The target is a nucleotidyltransferase domain-containing protein from Methanofollis, possibly a single domain of it. The binder is a nanobody.

Target sequence: METAAEAWPHVVGPLADHPAVLAIVLFGSTATGNRRPFSDIDLCIIASRPLQREEKEDLFSNSAPGFDLSLFQDLPLIIQYRVFRDGKVLFCRDEMQLQRLKGRTISRYLDFSHILRRCSERVLGECHARS

Starting nanobody: QVKLEESGGGLVQAGGSLRLSCAASGRTDLISKMGWFRQTPGKERELVAAINLQVGTTHYADSVKGRFTISRDNAKSTVYLQMNSLKPEDTAVYYCAARPYFEDYAYWGPGTQVTVSS

Structure prediction before any mutation:
């Protein structure tokens, strides 16, 4: 049984030791098995709370050659949704907290997708008002 | 869909400097990373430099470390490559490329020629 900390331990380990890190999720072409030349290994860091700019800089100072780090909370909603849909969890500090975040993210995405579909279906082509 | 347009290439003497620019337009909010590649005739493109658009971390090929600097503007719609201490072996077509989340580099500019004379 392989833990998330055992995958690339020199990168994942220091990130997992940071107290604000809830989870680390592998995503991108490496997660889907479609790695190409020039591909980095994409890691999405999910924080348990909002991070200040200085905290983000400190956290991401741990990047290494061949790795690309992203902060979940700063990603567009559609990308956040795909992290949970397609990503592989390498580390998780609190599974219940992560599952609650996943549920909220999916719910927000479904609400957003519903709004976009309604805008696309209107004869006037307008997504201007709920005022 | 993302469109990339390079500028800033040209002829320069060895030891000189050039600054390349790449303007991105379209759905740039879905781009995780941008980079510069270069290609000489008969060879495969090679990565020169890349920058993560979310956090600003950078990567460089060993052959350009200490000489080239990749950067971005505040809006993250334009990426620059400052090329200092240029050598004849830096002569190539330089391509801007953009990498969507969950994908490999998918968007490419038309390229700009850099020629370094000895």
């Amino acid at each position: 049984m392989e833990t998330a900390a055992e995958a690339w331990p020199h990168v994942v380990g220091p990130l997992a030791d940071h107290p604000a890190v809830l989870a680390i999720v592998l995503f991108g072409s490496t997660a889907t098995g479609n790695r190409r030349p020039f591909s980095d290994i994409d890691l999405c860091i999910i924080a348990s709370r909002p991070l200040q700019r200085e905290e983000k800089e400190d956290l991401f100072s741990n990047s290494a050659p061949g790795f690309d780090l992203s902060l979940f909370q700063d990603l567009p909603l559609i990308i956040q949704y795909r992290v949970f849909r397609d990503g592989k969890v390498l580390f998780c500090r609190d599974e219940m907290q992560l599952q609650r975040l996943k549920g909220r993210t999916i719910s927000r995405y479904l609400d957003f997708s519903h709004i976009l579909r309604r805008c696309s279906e209107r004869v006037l082509g307008e997504c201007h008002a709920r005022s | 869909q993302v469109k990339l347009e390079e500028s800033g290439g040209g002829l320069v003497q060895a030891g000189g400097s050039l600054r390349l620019s790449c303007a991105a337009s379209g759905r740039t909010d879905l781009i995780s990373k941008m980079g510069w590649f270069r290609q000489t005739p008969g060879k495969e493109r090679e990565l020169v430099a890349a920058i993560n658009l979310q956090v600003g971390t950078t990567h460089y090929a060993d052959s350009v470390k200490g000489r080239f600097t990749i950067s971005r503007d505040n809006a993250k719609s334009t990426v620059y490559l400052q090329m200092n201490s240029l050598k004849p072996e830096d002569t190539a077509v330089y391509y801007c490329a953009a990498r969507p989340y969950f994908e490999d580099y998918a968007y490419w500019g038309p390229g700009t020629q850099v020629t370094v004379s000895s």

The site combines acidic strand residues (Asp42, Asp68), a loop spanning Arg36 to Asp40, and nonpolar side chains including Phe27, Phe60, Leu75 and Ile79. Numbering is sequential along each chain, without an antibody scheme. All structures and binding effects are computed estimates, untested by experiment. Every replacement is made in the baseline, the best nanobody so far.

## Variant 1: positions 101 and 102

Predicted binding with tyrosine 101 to phenylalanine and phenylalanine 102 to leucine, both in CDR3, trails the baseline. Residue 101 trades target Phe27 for Pro76, while Leu102 keeps Phe27 and Arg82 but loses Gly28, Ile79 and Val83. Thinner nonpolar packing may be responsible.

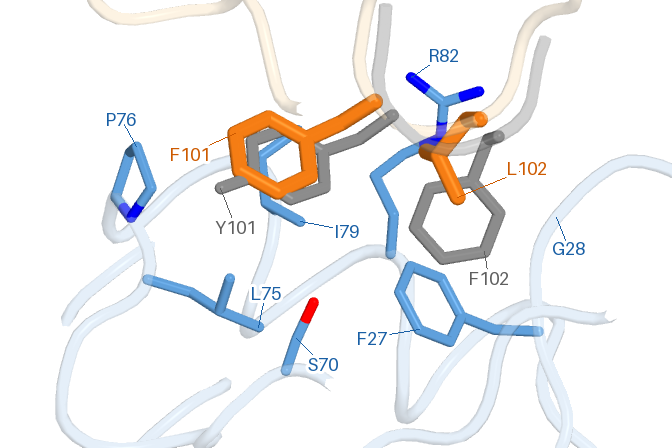
Tyrosine 101 to phenylalanine and phenylalanine 102 to leucine (old side chains gray, new orange), with target Phe27, Ile79 and Arg82 in blue. Each close-up shows one of several predicted models, with close polar atoms joined by dashes; only those that persist from model to model count as bonds in the text.

## Variant 2: positions 55 and 57

After valine 55 to glutamate and threonine 57 to isoleucine in CDR2, predicted affinity improves. Glu55 keeps target Phe60 and also reaches Lys56, whose positive charge may offset repulsion from nearby Asp74. Ile57 rests against Phe60, which threonine only grazed. Both replacements enter the baseline.

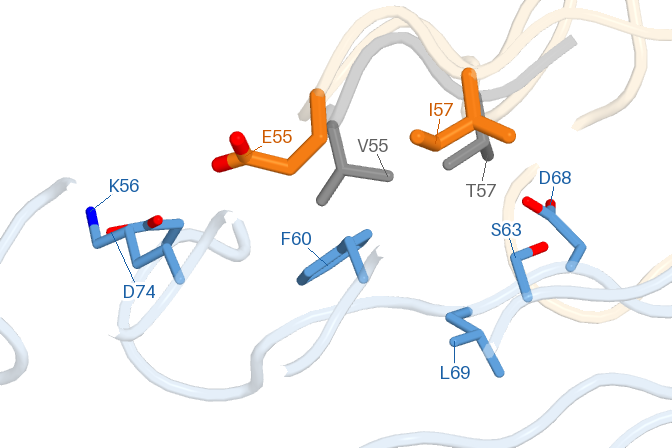
Valine 55 to glutamate and threonine 57 to isoleucine, with target Lys56, Phe60 and Asp74.

## Variant 3: positions 29, 55 and 57

Combining aspartate 29 to isoleucine (CDR1), glutamate 55 to aspartate and isoleucine 57 to leucine sharply lowers predicted binding. The variant cannot be placed reliably on the target. Binder Asp29 only brushed target Pro76, while residues 55 and 57 both met Phe60, so shortening one and reshaping the other may spoil that fit.

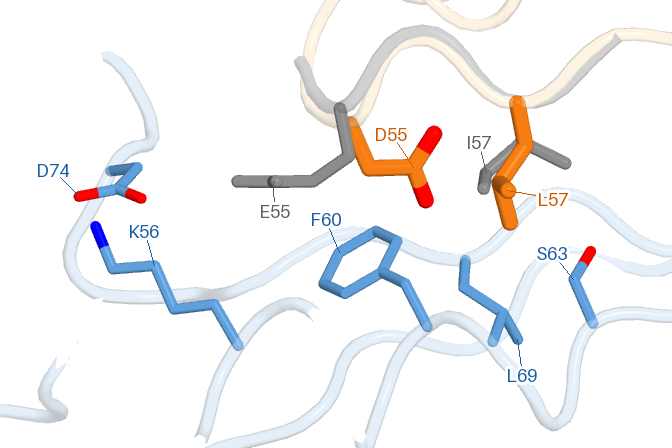
Glutamate 55 to aspartate and isoleucine 57 to leucine, overlaid on the baseline pose near target Lys56 and Phe60.

## Variant 4: positions 29, 52 and 104

Aspartate 29 to isoleucine, asparagine 52 to valine (CDR2) and aspartate 104 to phenylalanine (CDR3) leave the predicted hold much looser. No dependable binding geometry emerges. Asn52 hydrogen-bonded to target Asp68 and the Leu69 backbone, and Asp104 to Ser39. Nonpolar side chains cannot supply these bonds.

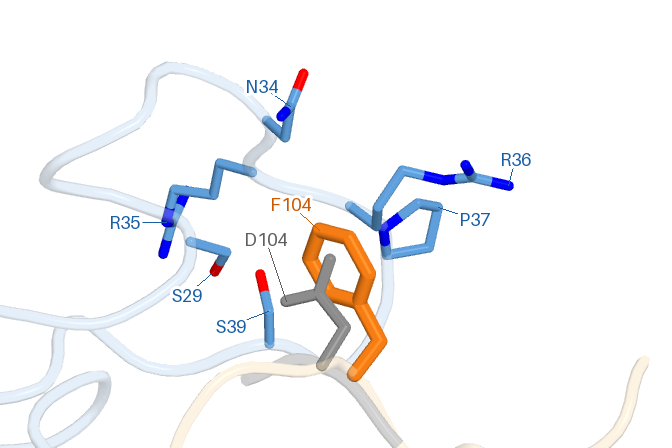
Aspartate 104 to phenylalanine, with target Arg36 and Ser39.

## Variant 5: positions 54 and 57

With glutamine 54 to tyrosine and isoleucine 57 to methionine in CDR2, modeled binding falls far behind the baseline. Tyr54 gains contact with target Phe60 and a hydrogen bond to Asp74, but gives up glutamine's bond to the Leu71 backbone. Met57 moves from Phe60 to Ser63, and binder Glu55 now lies near target Asp68, a like charge. The new contacts apparently do not compensate.

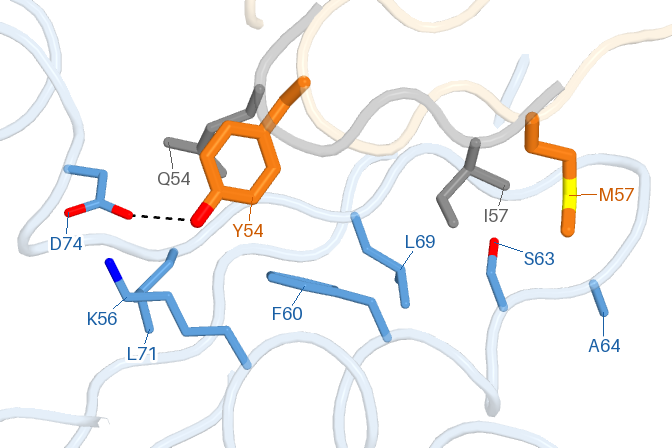
Glutamine 54 to tyrosine and isoleucine 57 to methionine, with target Phe60, Leu71 and Asp74.

## Variant 6: positions 101 and 104

Expected affinity after tyrosine 101 to methionine and aspartate 104 to threonine is greatly reduced. The bound arrangement is uncertain, so only the old contacts offer clues. Flexible methionine may substitute poorly for a ring against target Leu75 and Ile79, and threonine may not reproduce aspartate's bond to Ser39.

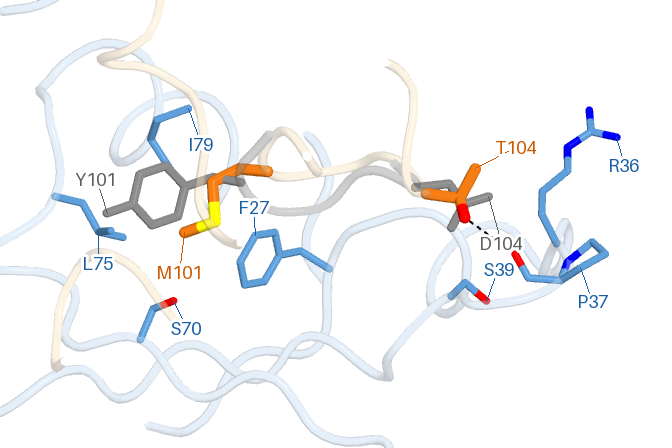
Tyrosine 101 to methionine and aspartate 104 to threonine, with target Ser39, Leu75 and Ile79.

## Variant 7: positions 54 and 104

Here glutamine 54 to isoleucine and aspartate 104 to arginine lower computed binding steeply. Ile54 touches target Asp74 but cannot bond to the Leu71 backbone. Arg104 loses the Ser39 bond and brings a positive charge near target Arg36, probably a repulsive pairing. Binder Ser32 also loses its bond to target Asp68.

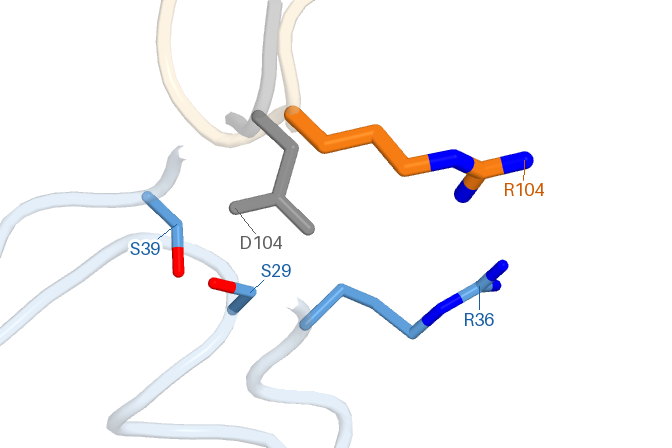
Aspartate 104 to arginine, with target Ser29, Arg36 and Ser39.

## Variant 8: positions 99 and 102

Arginine 99 to histidine and phenylalanine 102 to histidine in CDR3 make the modeled grip far looser. No trustworthy placement results. Arg99 formed salt bridges with target Asp42 and Asp68, which a shorter, mostly neutral histidine is unlikely to preserve. His102 is also more polar than the ring that lay against target Phe27, Ile79 and Val83.

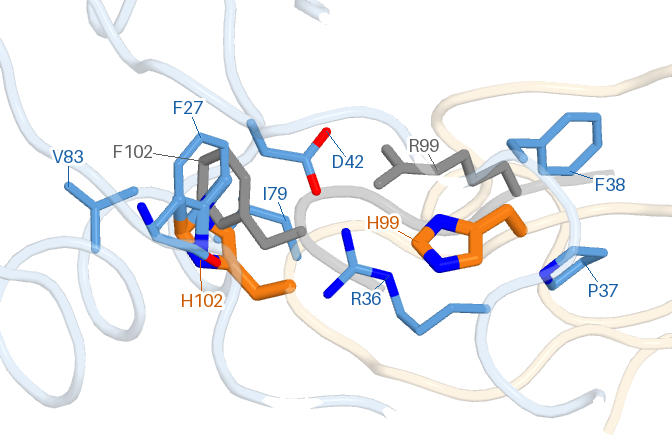
Arginine 99 and phenylalanine 102 to histidine, with target Phe27, Asp42 and Ile79.

## Variant 9: positions 59 and 106

Binding with histidine 59 to aspartate (CDR2) and alanine 106 to glycine (CDR3) is predicted to surpass the baseline. Their own contacts do not explain this: residue 59 still only skims target Pro65, and residue 106 has no consistent partner. The effect may be indirect, since binder Lys33 gains a hydrogen bond to the target's Phe67 backbone, and Arg99 a salt bridge with Asp40. Both replacements are carried forward.

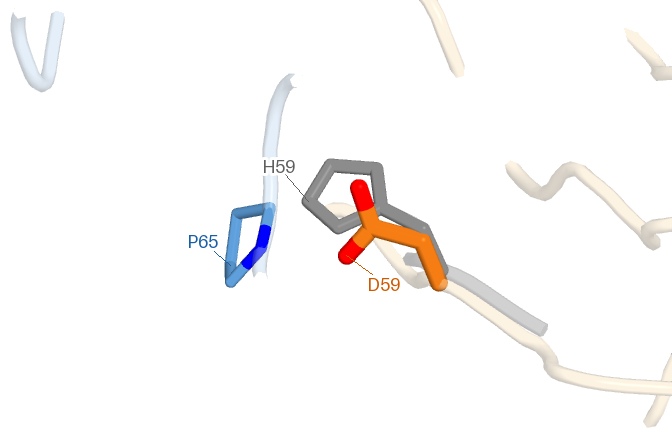
Histidine 59 to aspartate, with target Pro65.

## Variant 10: positions 102 and 105

Following phenylalanine 102 to histidine and tyrosine 105 to leucine in CDR3, predicted affinity drops heavily. His102 leaves target Phe27, Ile79 and Val83 for Arg82 and a hydrogen bond to Asp86, while residue 105 remains peripheral. The nanobody shifts, adding contacts with target Phe38 but losing the bonds from its Lys33 and Asp104, which may be the greater cost.

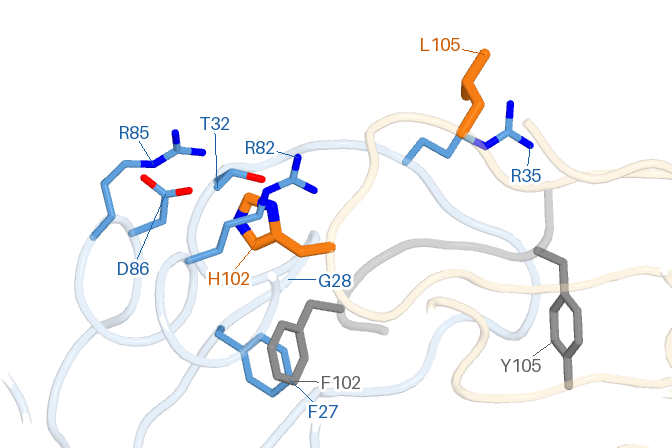
Phenylalanine 102 to histidine and tyrosine 105 to leucine, with target Phe27, Arg82 and Asp86.

## Variant 11: positions 57 and 102

Together, isoleucine 57 to leucine and phenylalanine 102 to leucine greatly lower expected binding. Leu57 still meets target Phe60. Leu102 keeps Phe27 and adds Arg82, but loses Asp42, Cys44, Ile79 and Val83. Binder Gln54 and Tyr101 also come away from target Ser70, suggesting a poorer overall fit.

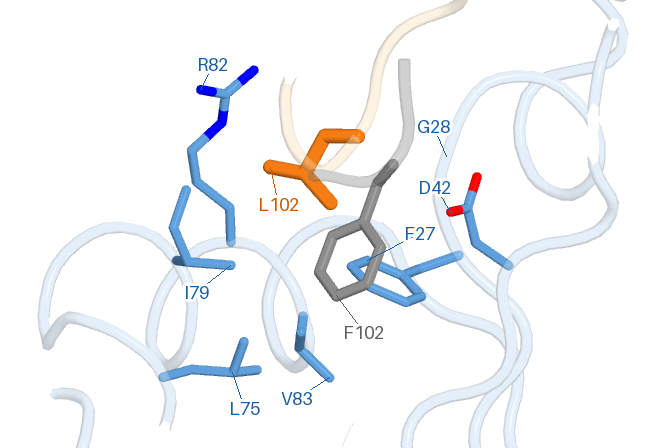
Phenylalanine 102 to leucine, with target Phe27, Ile79 and Arg82.

## Variant 12: positions 31, 57 and 102

Isoleucine 31 to leucine (CDR1), isoleucine 57 to valine and phenylalanine 102 to glycine tighten the predicted hold. Residue 31 has no lasting target contact, and Val57 stays on target Phe60. Gly102 gives up the ring's packing, but its backbone hydrogen-bonds to target Asp42 and the Ser29 backbone. Lacking a side chain may let the loop settle closer, outweighing the lost salt bridges from binder Arg99 to target Asp40 and binder Glu103 to target Arg82. All three replacements join the baseline.

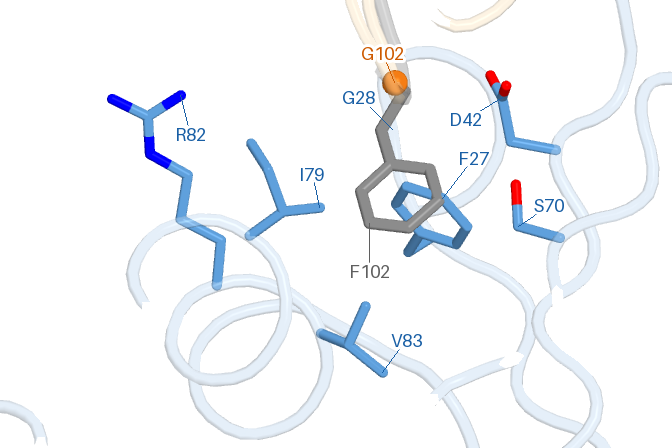
Phenylalanine 102 to glycine, with target Phe27, Asp42 and Ile79.

## Variant 13: positions 32, 99 and 105

Computed binding with serine 32 to alanine (CDR1), arginine 99 to valine and tyrosine 105 to leucine lags far behind the baseline. Ala32 loses the hydrogen bond to target Asp68, and Val99 exchanges salt bridges with Asp42 and Asp68 for contact with Phe38. Leu105 stays marginal, and binder Gly102 and Asp104 lose their bonds to target Asp42 and Ser39. The acidic patch is probably left short of partners.

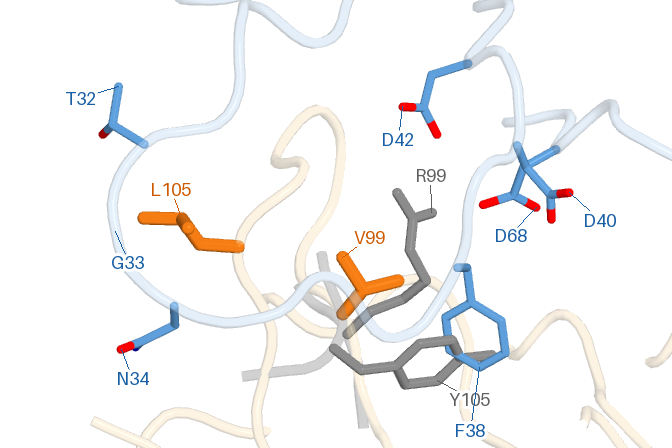
Arginine 99 to valine and tyrosine 105 to leucine, with target Phe38, Asp42 and Asp68.

## Variant 14: positions 102 and 104

After glycine 102 to serine and aspartate 104 to glutamine, modeled affinity is reduced. Ser102 keeps the backbone bond with target Ser29 and touches Phe27, but loses the Asp42 bond. Neutral Gln104 bonds to Ser29 instead of Ser39 and forfeits aspartate's salt bridge with Arg36. Either loss could account for the decline.

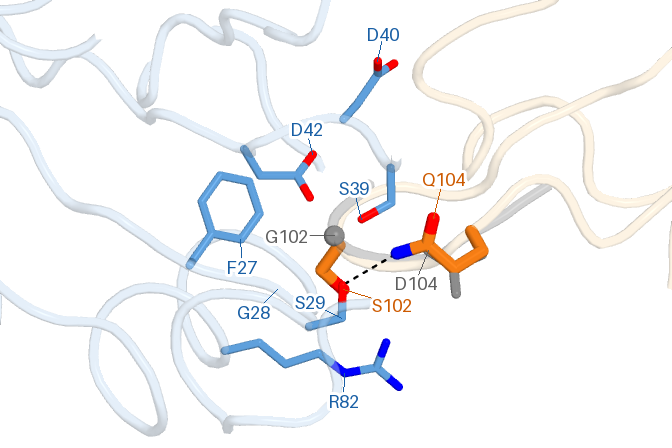
Glycine 102 to serine and aspartate 104 to glutamine, with target Ser29, Ser39 and Asp42.

## Variant 15: positions 102 and 104

Here glycine 102 to leucine and aspartate 104 to glycine strongly lower predicted binding. Leu102 nestles against target Phe27, Gly28, Ile79 and Arg82 but loses the Asp42 bond, and Gly104 engages neither Arg36 nor Ser39. The added packing seems insufficient to replace these polar contacts.

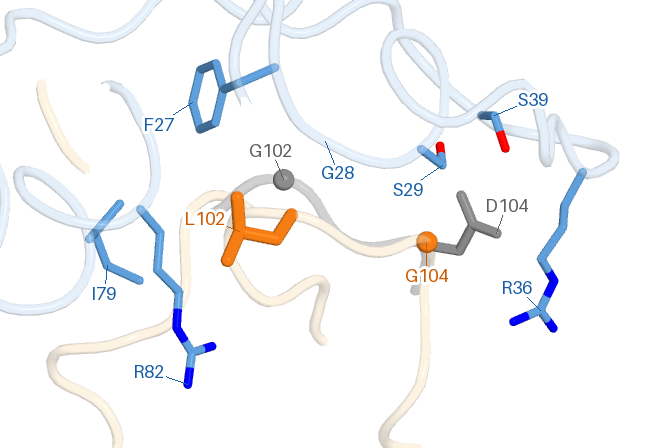
Glycine 102 to leucine and aspartate 104 to glycine, with target Arg36, Ser39 and Ile79.

## Final design and target preferences

Variant 12 is the best overall, with a confidently modeled interface and far stronger predicted binding than the start. It carries Leu31, Glu55, Val57, Asp59, Gly102 and Gly106.

Final sequence: QVKLEESGGGLVQAGGSLRLSCAASGRTDLLSKMGWFRQTPGKERELVAAINLQEGVTDYADSVKGRFTISRDNAKSTVYLQMNSLKPEDTAVYYCAARPYGEDYGYWGPGTQVTVSS

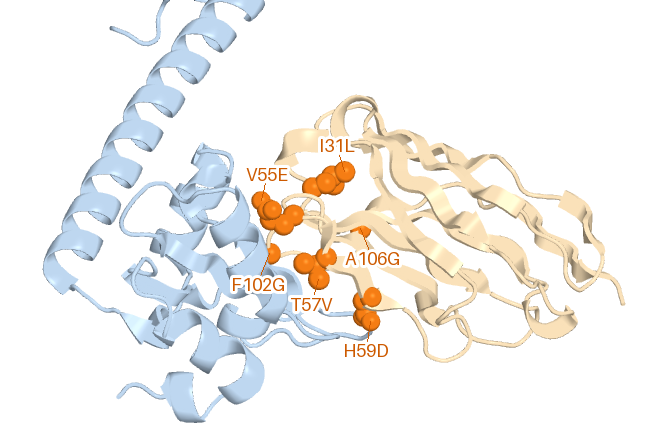
The final complex, target pale blue and binder pale orange, with side chains that differ from the start as orange spheres.

No replacement is tested alone, so individual preferences are inferences. The predictions favor positive and hydrogen-bonding binder side chains at the target's acidic patch: Arg99 at Asp42 and Asp68, Lys33 at Asp40, and Ser32 and Asn52 at Asp68. They also favor binder Gln54 at the target's Leu71 backbone and an acidic Asp104 at Arg36 and Ser39.

Nonpolar contact comes from binder Leu30 and Tyr101 around target Pro76 and Ile79, and from framework Phe37 against Phe38. Near target Phe60, the favored binder residues are glutamate at 55 and beta-branched valine or isoleucine at 57. At 102, the best design uses glycine and its backbone bonds, while phenylalanine is workable.

The predictions argue against leucine or histidine at 102, leucine or methionine at 57, and giving up the polar contacts of binder Gln54, Arg99 or Asp104, particularly by placing a positive charge beside target Arg36.